Student: The target is Listeria 2-C-methyl-D-erythritol 4-phosphate cytidylyltransferase.

Target sequence: MDYELIFLAAGQGKRMNTNQNKMWLELASEPIFVHALKPFLADSRCKHVIVVCQADEKHIVERFLEKMVLPASELARIELVSGGAERQYSVKNGLAKCGTAELVLVHDGARPFVSLDMIDRLCETASCGGAAICAVKVKDTVKRVEQGIVQETLDREKLWQVQTPQAFKQETLKKGSRTSCD

Starting binder: MEEEEEIILLIPDENGDPVPVPAYVYKDGDDRFLRMTYEDGKTVKRRFIEDDDGILFFIEAIEE

Backbone model:
């Protein structure tokens, strides 16, 4: 099952004392967005990668892509698109560049470490059910609640992290806002 | 009427920060559903399944 990827990289890094997109922060000497992007570039089902970024960061993304040690065939699958004011508009901008693949995946560029197994499961589920969005139980909160947050309770048993990638049949996603995932 | 149980979905905003969103889980027949109500009063429900690893997969979106 072939898919096209909308890779969301238009987030603002404006928290505390930083004006930089957190996707430029490095992990193991590479930007986070590179770690988030590589599994899709290695996946032969991924026919098009649409990187949605802020217009004023487009040249930064282009410089990173040029400096990456990637085969030209992988670079040829990548297209940059300007993002919108909100996530939903960035998705719409990316979707406007999609071709004819049966599935469209939407992925947050700040989330590294996507496995090919997870991509397989999302694609299979979306092919049958029209969409696939996953959530995992929050584990990191368990340790914090046991230390200092016993006094300020978050109910760990109720917390679920919604994750990307998210998979959709392209025709359903293009048809209307009623199928937008969030 | 099945009992609803509240859960909190952490949904990343455009900056990647988790935003807590309440949702309500319930059973209707053999299926399980998750229901969310947005600020505009629109309610969306999704059928979901849980895989062998305990990961929830939300499938159908139904506007009400």

Tutor: Every structure and outcome here reflects a computed prediction of the interface, not a laboratory measurement.

Student: The first step is p.Ile8Asp. What does that do?

Tutor: Ile8, in the binder's first strand, pairs its backbone with target Lys158 and Trp160 and rests against Leu159. The mutation is predicted to weaken binding. Those contacts survive, so the likely cost is placing a charge beside a nonpolar leucine. The starting binder remains the working design.

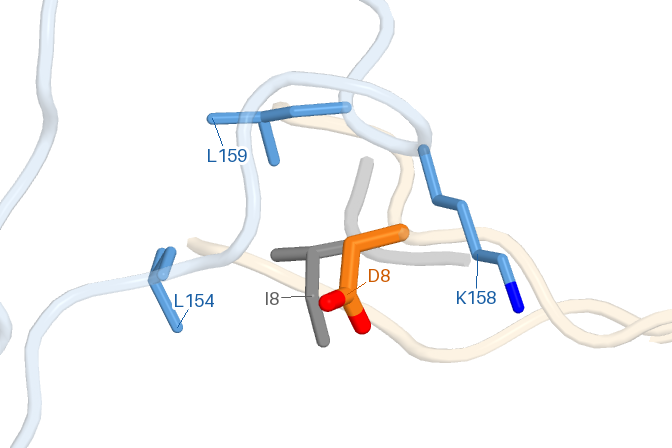
p.Ile8Asp near target Leu154, Lys158 and Leu159, with the old side chain gray, the new one orange and target residues blue. These views use one predicted model apiece and draw its polar contacts as dashes; the discussion ignores those that don't recur across predictions.

Student: What about p.Leu10Gln/p.Pro18Ile/p.Asp51Asn?

Tutor: Binder Leu10 makes backbone hydrogen bonds to target Trp160, Gln161 and Val162 and leans on Gln161, which binder Pro18 grazes. Binder Asp51 forms a salt bridge with target Arg121. The combination is predicted to be severely damaging. No reliable bound arrangement emerges, so the new contacts are unknown and no single mutation can be blamed.

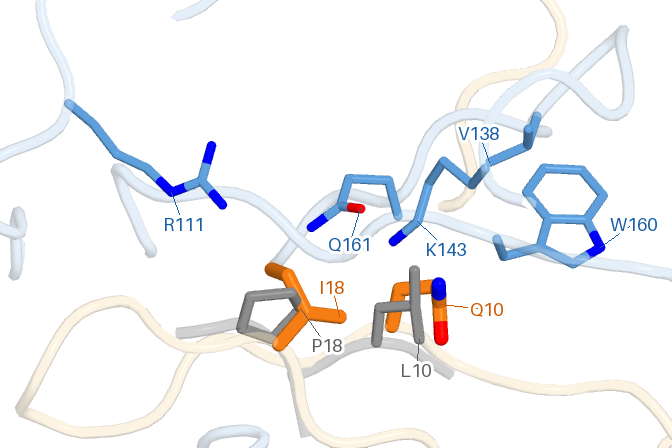
p.Leu10Gln and p.Pro18Ile near target Val138, Trp160 and Gln161.

Student: And p.Asp51Leu alone?

Tutor: Giving up that salt bridge is predicted to be tolerated, without gain, so the working design keeps aspartate. Leucine lies against target Arg121, and that packing may compensate for the charge pair. Binder Asp17 also loses its salt bridge to target Arg15.

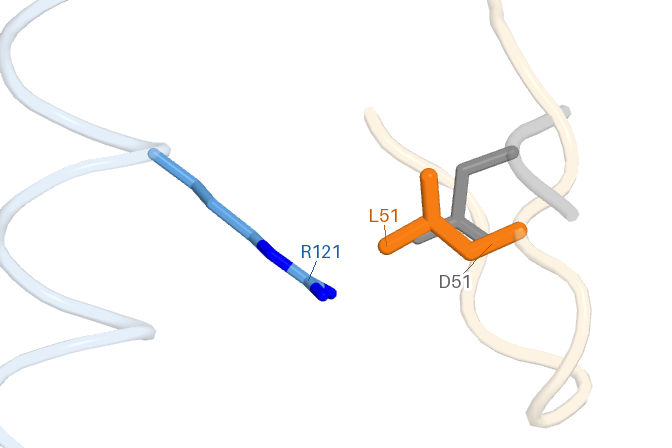
p.Asp51Leu beside target Arg121.

Student: How does p.Glu60Gln fare?

Tutor: Glu60, in a binder loop, only brushes target Gly129. The variant is about level by the score and is not kept. Glutamine makes a backbone hydrogen bond with target Gly129 and contacts Gly130, so added contacts need not mean an improvement.

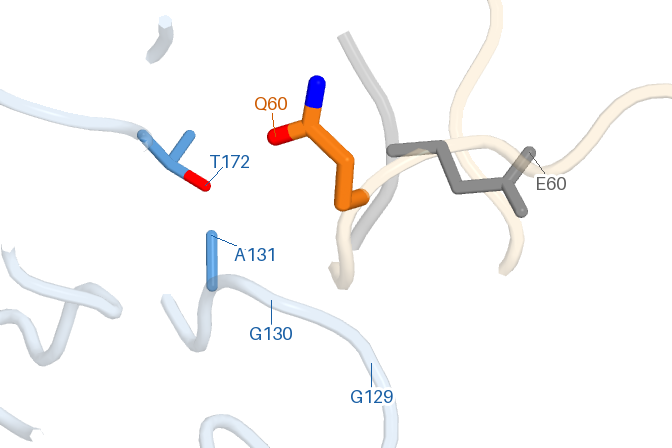
p.Glu60Gln near target Gly129, Gly130, Ala131 and Thr172.

Student: What happens with p.Phe57Val?

Tutor: Phe57, on the binder's fifth strand, nestles among target Met118, Arg121, Leu122 and Cys134. Valine is predicted to be damaging. It touches target Thr125 instead, and the binder shifts, bringing its Glu60 against target Ala131. Valine is probably too small for this largely nonpolar pocket between helix and strand.

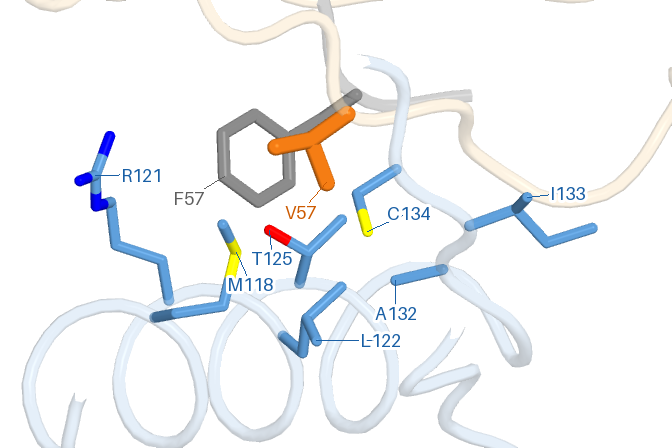
p.Phe57Val among target Met118, Arg121, Leu122, Thr125 and Cys134.

Student: The next step is p.Ile11Val/p.Arg46Tyr/p.Ile59Val.

Tutor: Binder Ile11 contacts target Val162, binder Arg46 skims target Ile133 and Ser180, and binder Ile59 sits against target Thr125 and Gly129. This set is inferior by the score. Val11 hardly reaches target Val162, Tyr46 grazes target Cys181, and Val59 retains only target Thr125. The binder's Asp17 salt bridge also disappears. Thinner packing may matter, but the effects cannot be separated.

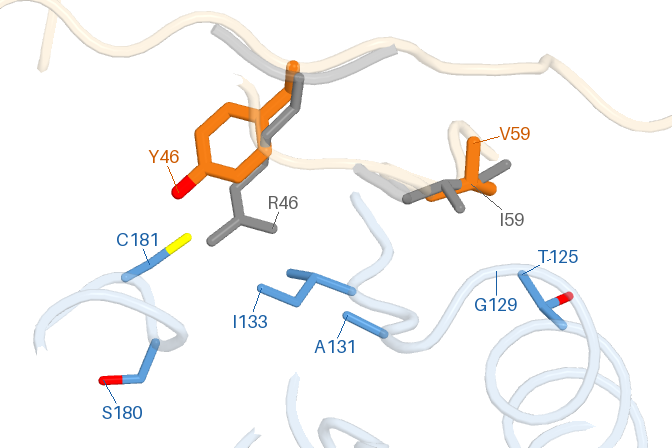
p.Ile59Val and p.Arg46Tyr near target Thr125, Gly129, Ile133 and Cys181.

Student: What does p.Ile7Phe do?

Tutor: Ile7, in the binder's first strand, lies against target Trp160. Phenylalanine is predicted to weaken binding. It still meets Trp160, as binder Leu9 now does too, while binder Asp17 loses its salt bridge. The local contacts offer no clear explanation.

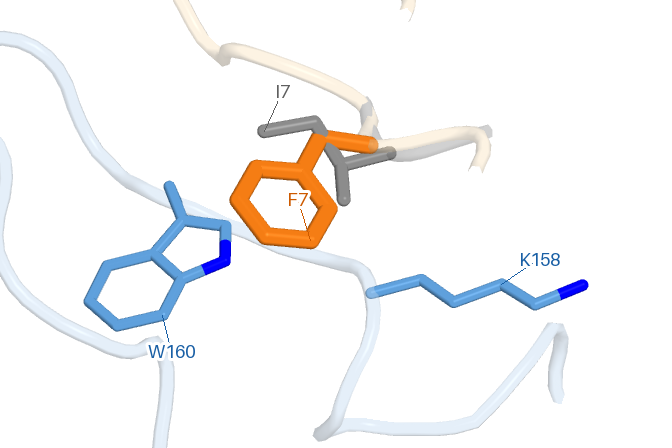
p.Ile7Phe beside target Lys158 and Trp160.

Student: And p.Asp17Trp?

Tutor: Asp17, in the binder's second strand, both touches target Arg15 and pairs with its charge. The mutation is predicted to be damaging. Tryptophan keeps the packing but cannot form the salt bridge, suggesting that negative charge is useful here.

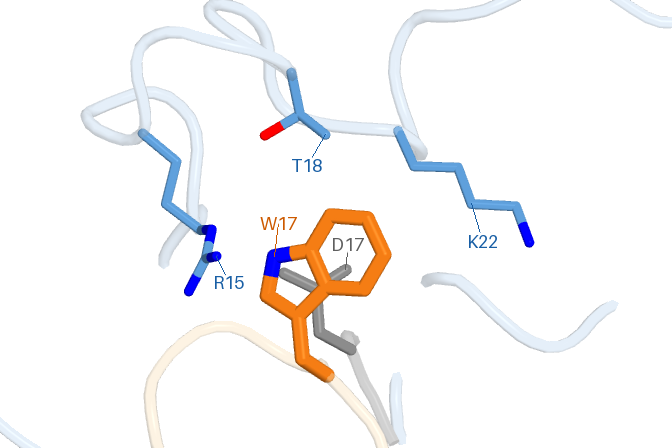
p.Asp17Trp near target Arg15, Thr18 and Lys22.

Student: How about p.Leu34Ile/p.Tyr38Phe/p.Phe57Trp?

Tutor: In the binder, Leu34 has no lasting target contact, Phe57 occupies the pocket, and Tyr38 just reaches target Asp182. The trio is predicted to strengthen binding and becomes the working design. Contacts at positions 34 and 38 are unchanged. Trp57 keeps all of phenylalanine's partners and adds target Thr125 and Ala132, while binder Ile55 gains target Cys134. A better-filled pocket is plausible, though no variant isolates tryptophan's contribution.

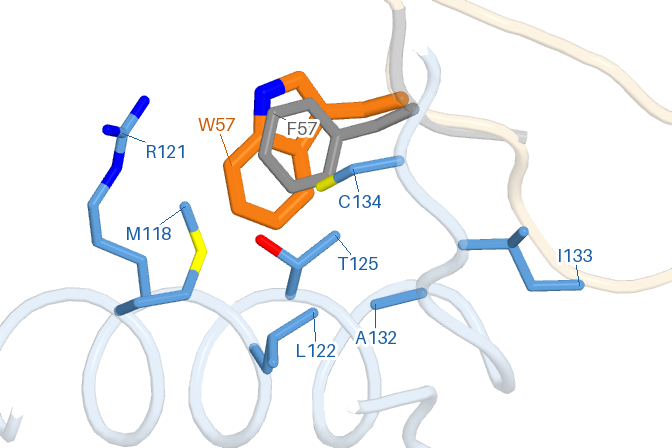
p.Phe57Trp among target Met118, Arg121, Leu122, Thr125, Ala132 and Cys134.

Student: From there, what does p.Ile11Met give?

Tutor: Binder Ile11 rests on target Val162. Methionine is predicted to be tolerated, but is not adopted. It keeps that contact and reaches target Cys181, while binder Ile59 loses target Gly129, perhaps an even trade.

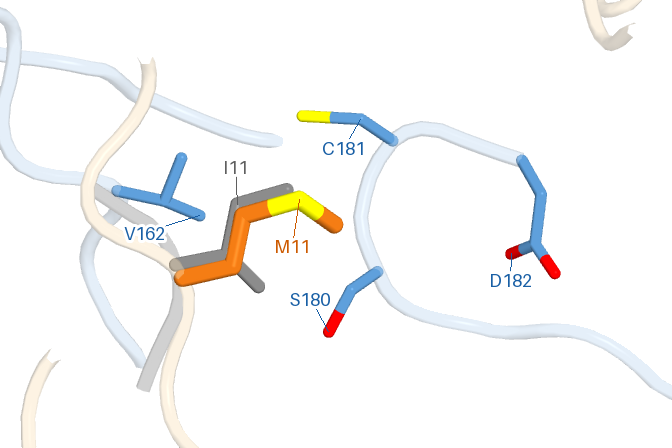
p.Ile11Met near target Val162 and Cys181.

Student: And p.Leu9Met?

Tutor: Binder Leu9 also leans on target Val162. By the score, this variant is inferior. Methionine touches the same residue, so the contacts don't explain the difference; branched, less flexible leucine may simply fit better.

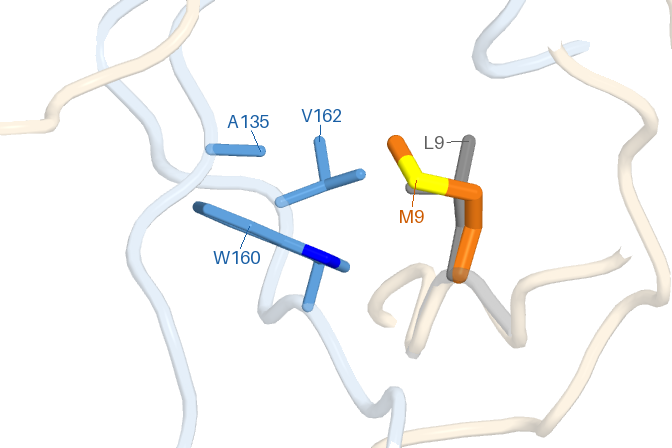
p.Leu9Met near target Ala135, Trp160 and Val162.

Student: What follows from p.Glu60Pro?

Tutor: In the current working design, Glu60 has a backbone hydrogen bond with target Gly129 and touches Gly130. Proline is predicted to weaken binding. It lies against target Gly129 and Ala131, but the hydrogen bond is gone, as is binder Ile59's contact with Gly129. Proline's rigid ring and missing amide hydrogen probably suit this loop poorly.

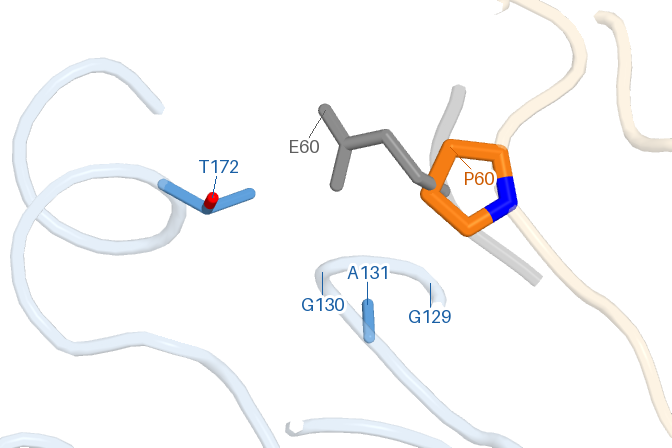
p.Glu60Pro near target Gly129, Gly130 and Ala131.

Student: What about p.Glu14Asn/p.Asn15Asp/p.Asp51Glu?

Tutor: Binder Glu14 skims target Gly11, Ala85 and Arg87, binder Asn15 hydrogen-bonds to the backbone of target Gln12 and Gly13, and binder Asp51 pairs with target Arg121. This step is predicted to be damaging. Asn14 gains hydrogen bonds to target Gly84, Ala85 and Ser90, Asp15 adds one to target Lys22, and Glu51 keeps the salt bridge. However, binder Ile55 loses target Cys134 and Val136, and binder Trp57 loses target Thr125. The new polar contacts may not repay that lost packing.

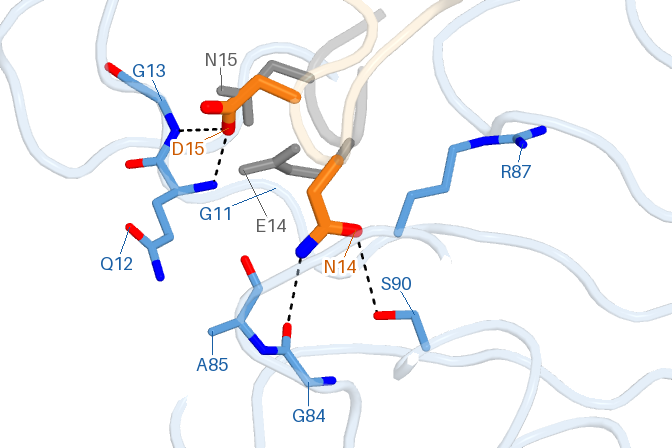
p.Glu14Asn and p.Asn15Asp near target Gln12, Gly13, Gly84, Ala85 and Ser90.

Student: How does p.Ile59Leu turn out?

Tutor: Binder Ile59, in the loop after the fifth strand, now contacts target Gly129. Leucine is superior by the score and joins the working design. It makes only glancing contact with target Thr125, Gly129 and Ala131, so extra packing does not account for the gain.

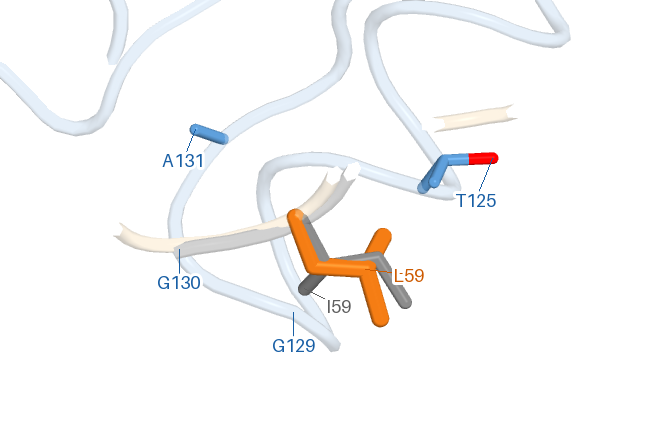
p.Ile59Leu near target Thr125, Gly129 and Ala131.

Student: And p.Leu10Phe/p.Asp40Ser/p.Phe58Tyr?

Tutor: Binder Leu10 pairs with the target strand around Gln161, and binder Asp40 has no stable contact. Binder Phe58 bonds to the backbone of target Ile133 and packs against Ile133 and Ala135. Together, the mutations are predicted to weaken binding greatly. The backbone bonds persist and Phe10 adds target Val138 and Leu159, but Tyr58 loses target Ala135 and binder Trp57 loses target Thr125. Extra bulk may unsettle the fit, though the responsible mutation is unclear.

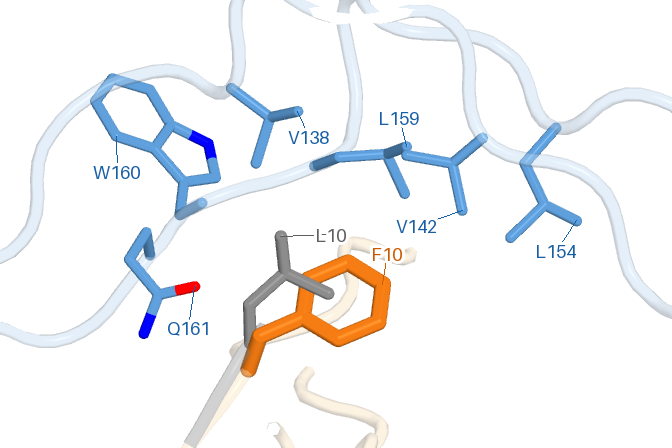
p.Leu10Phe near target Val138, Leu159, Trp160 and Gln161.

Student: What does p.Leu59Lys do?

Tutor: Binder Leu59 lightly brushes target Thr125, Gly129 and Ala131. Lysine is predicted to be tolerated, with no advantage, so leucine stays. Lysine settles against Thr125, and its charge can presumably remain in water.

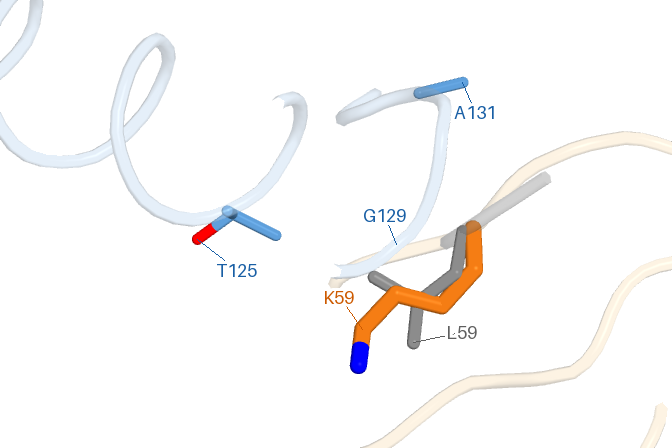
p.Leu59Lys near target Thr125, Gly129 and Ala131.

Student: What about p.Glu6Asp?

Tutor: Glu6, in the binder's first strand, scarcely meets target Lys158. The mutation is predicted to be advantageous and is carried forward. Aspartate's contact is just as faint, although binder Met1 now rests on target Trp160. The benefit may be indirect, through the placement of the binder's N-terminus.

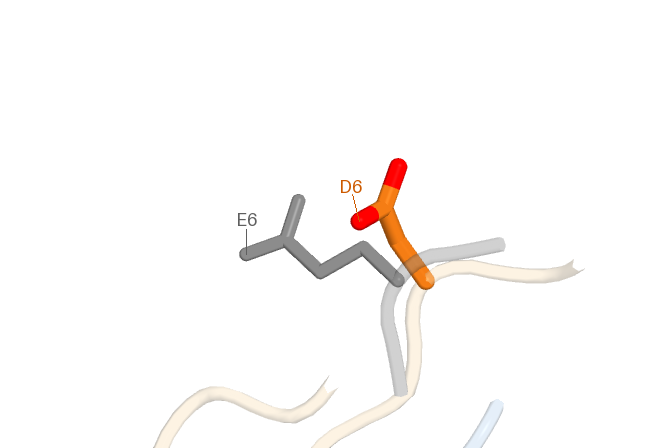
p.Glu6Asp, with no target residue close enough to be drawn.

Student: Which design is best overall?

Tutor: The one carrying p.Glu6Asp/p.Leu34Ile/p.Tyr38Phe/p.Phe57Trp/p.Ile59Leu. It is far superior to the start by the score, and its interface is predicted with confidence.

Final binder: MEEEEDIILLIPDENGDPVPVPAYVYKDGDDRFIRMTFEDGKTVKRRFIEDDDGILWFLEAIEE

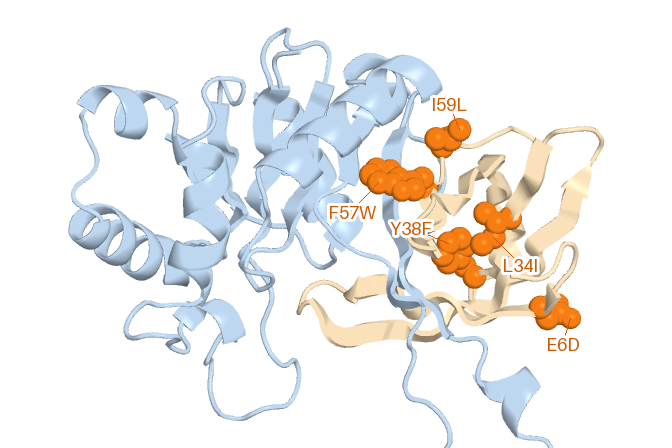
The final complex, with the target pale blue, the binder pale orange and side chains that differ from the start as orange spheres.

Student: So what does this target want from a binder?

Tutor: The predictions favor two binder strands that pair backbone to backbone with the target. Binder Ile8 and Leu10 run along target Lys158 to Val162, while binder Leu56 and Phe58 pair with target Ala135 and Ile133. The first strand does well with aliphatic side chains from positions 7 to 11. Position 57 favors a large aromatic, tryptophan in the best design, against target Met118, Arg121, Leu122 and Cys134.

At the binder's edges, the predictions favor aspartate at 6, leucine or lysine at 59, and aspartate over tryptophan at 17, although the final interface lacks that residue's salt bridge. Position 51 accepts aspartate or leucine. They disfavor aspartate at 8, phenylalanine at 7, methionine at 9, a small residue at 57 and proline at 60. Both sets that replace Leu10 fare very poorly, so treat it cautiously, and be wary of adding polar contacts at the expense of nonpolar packing.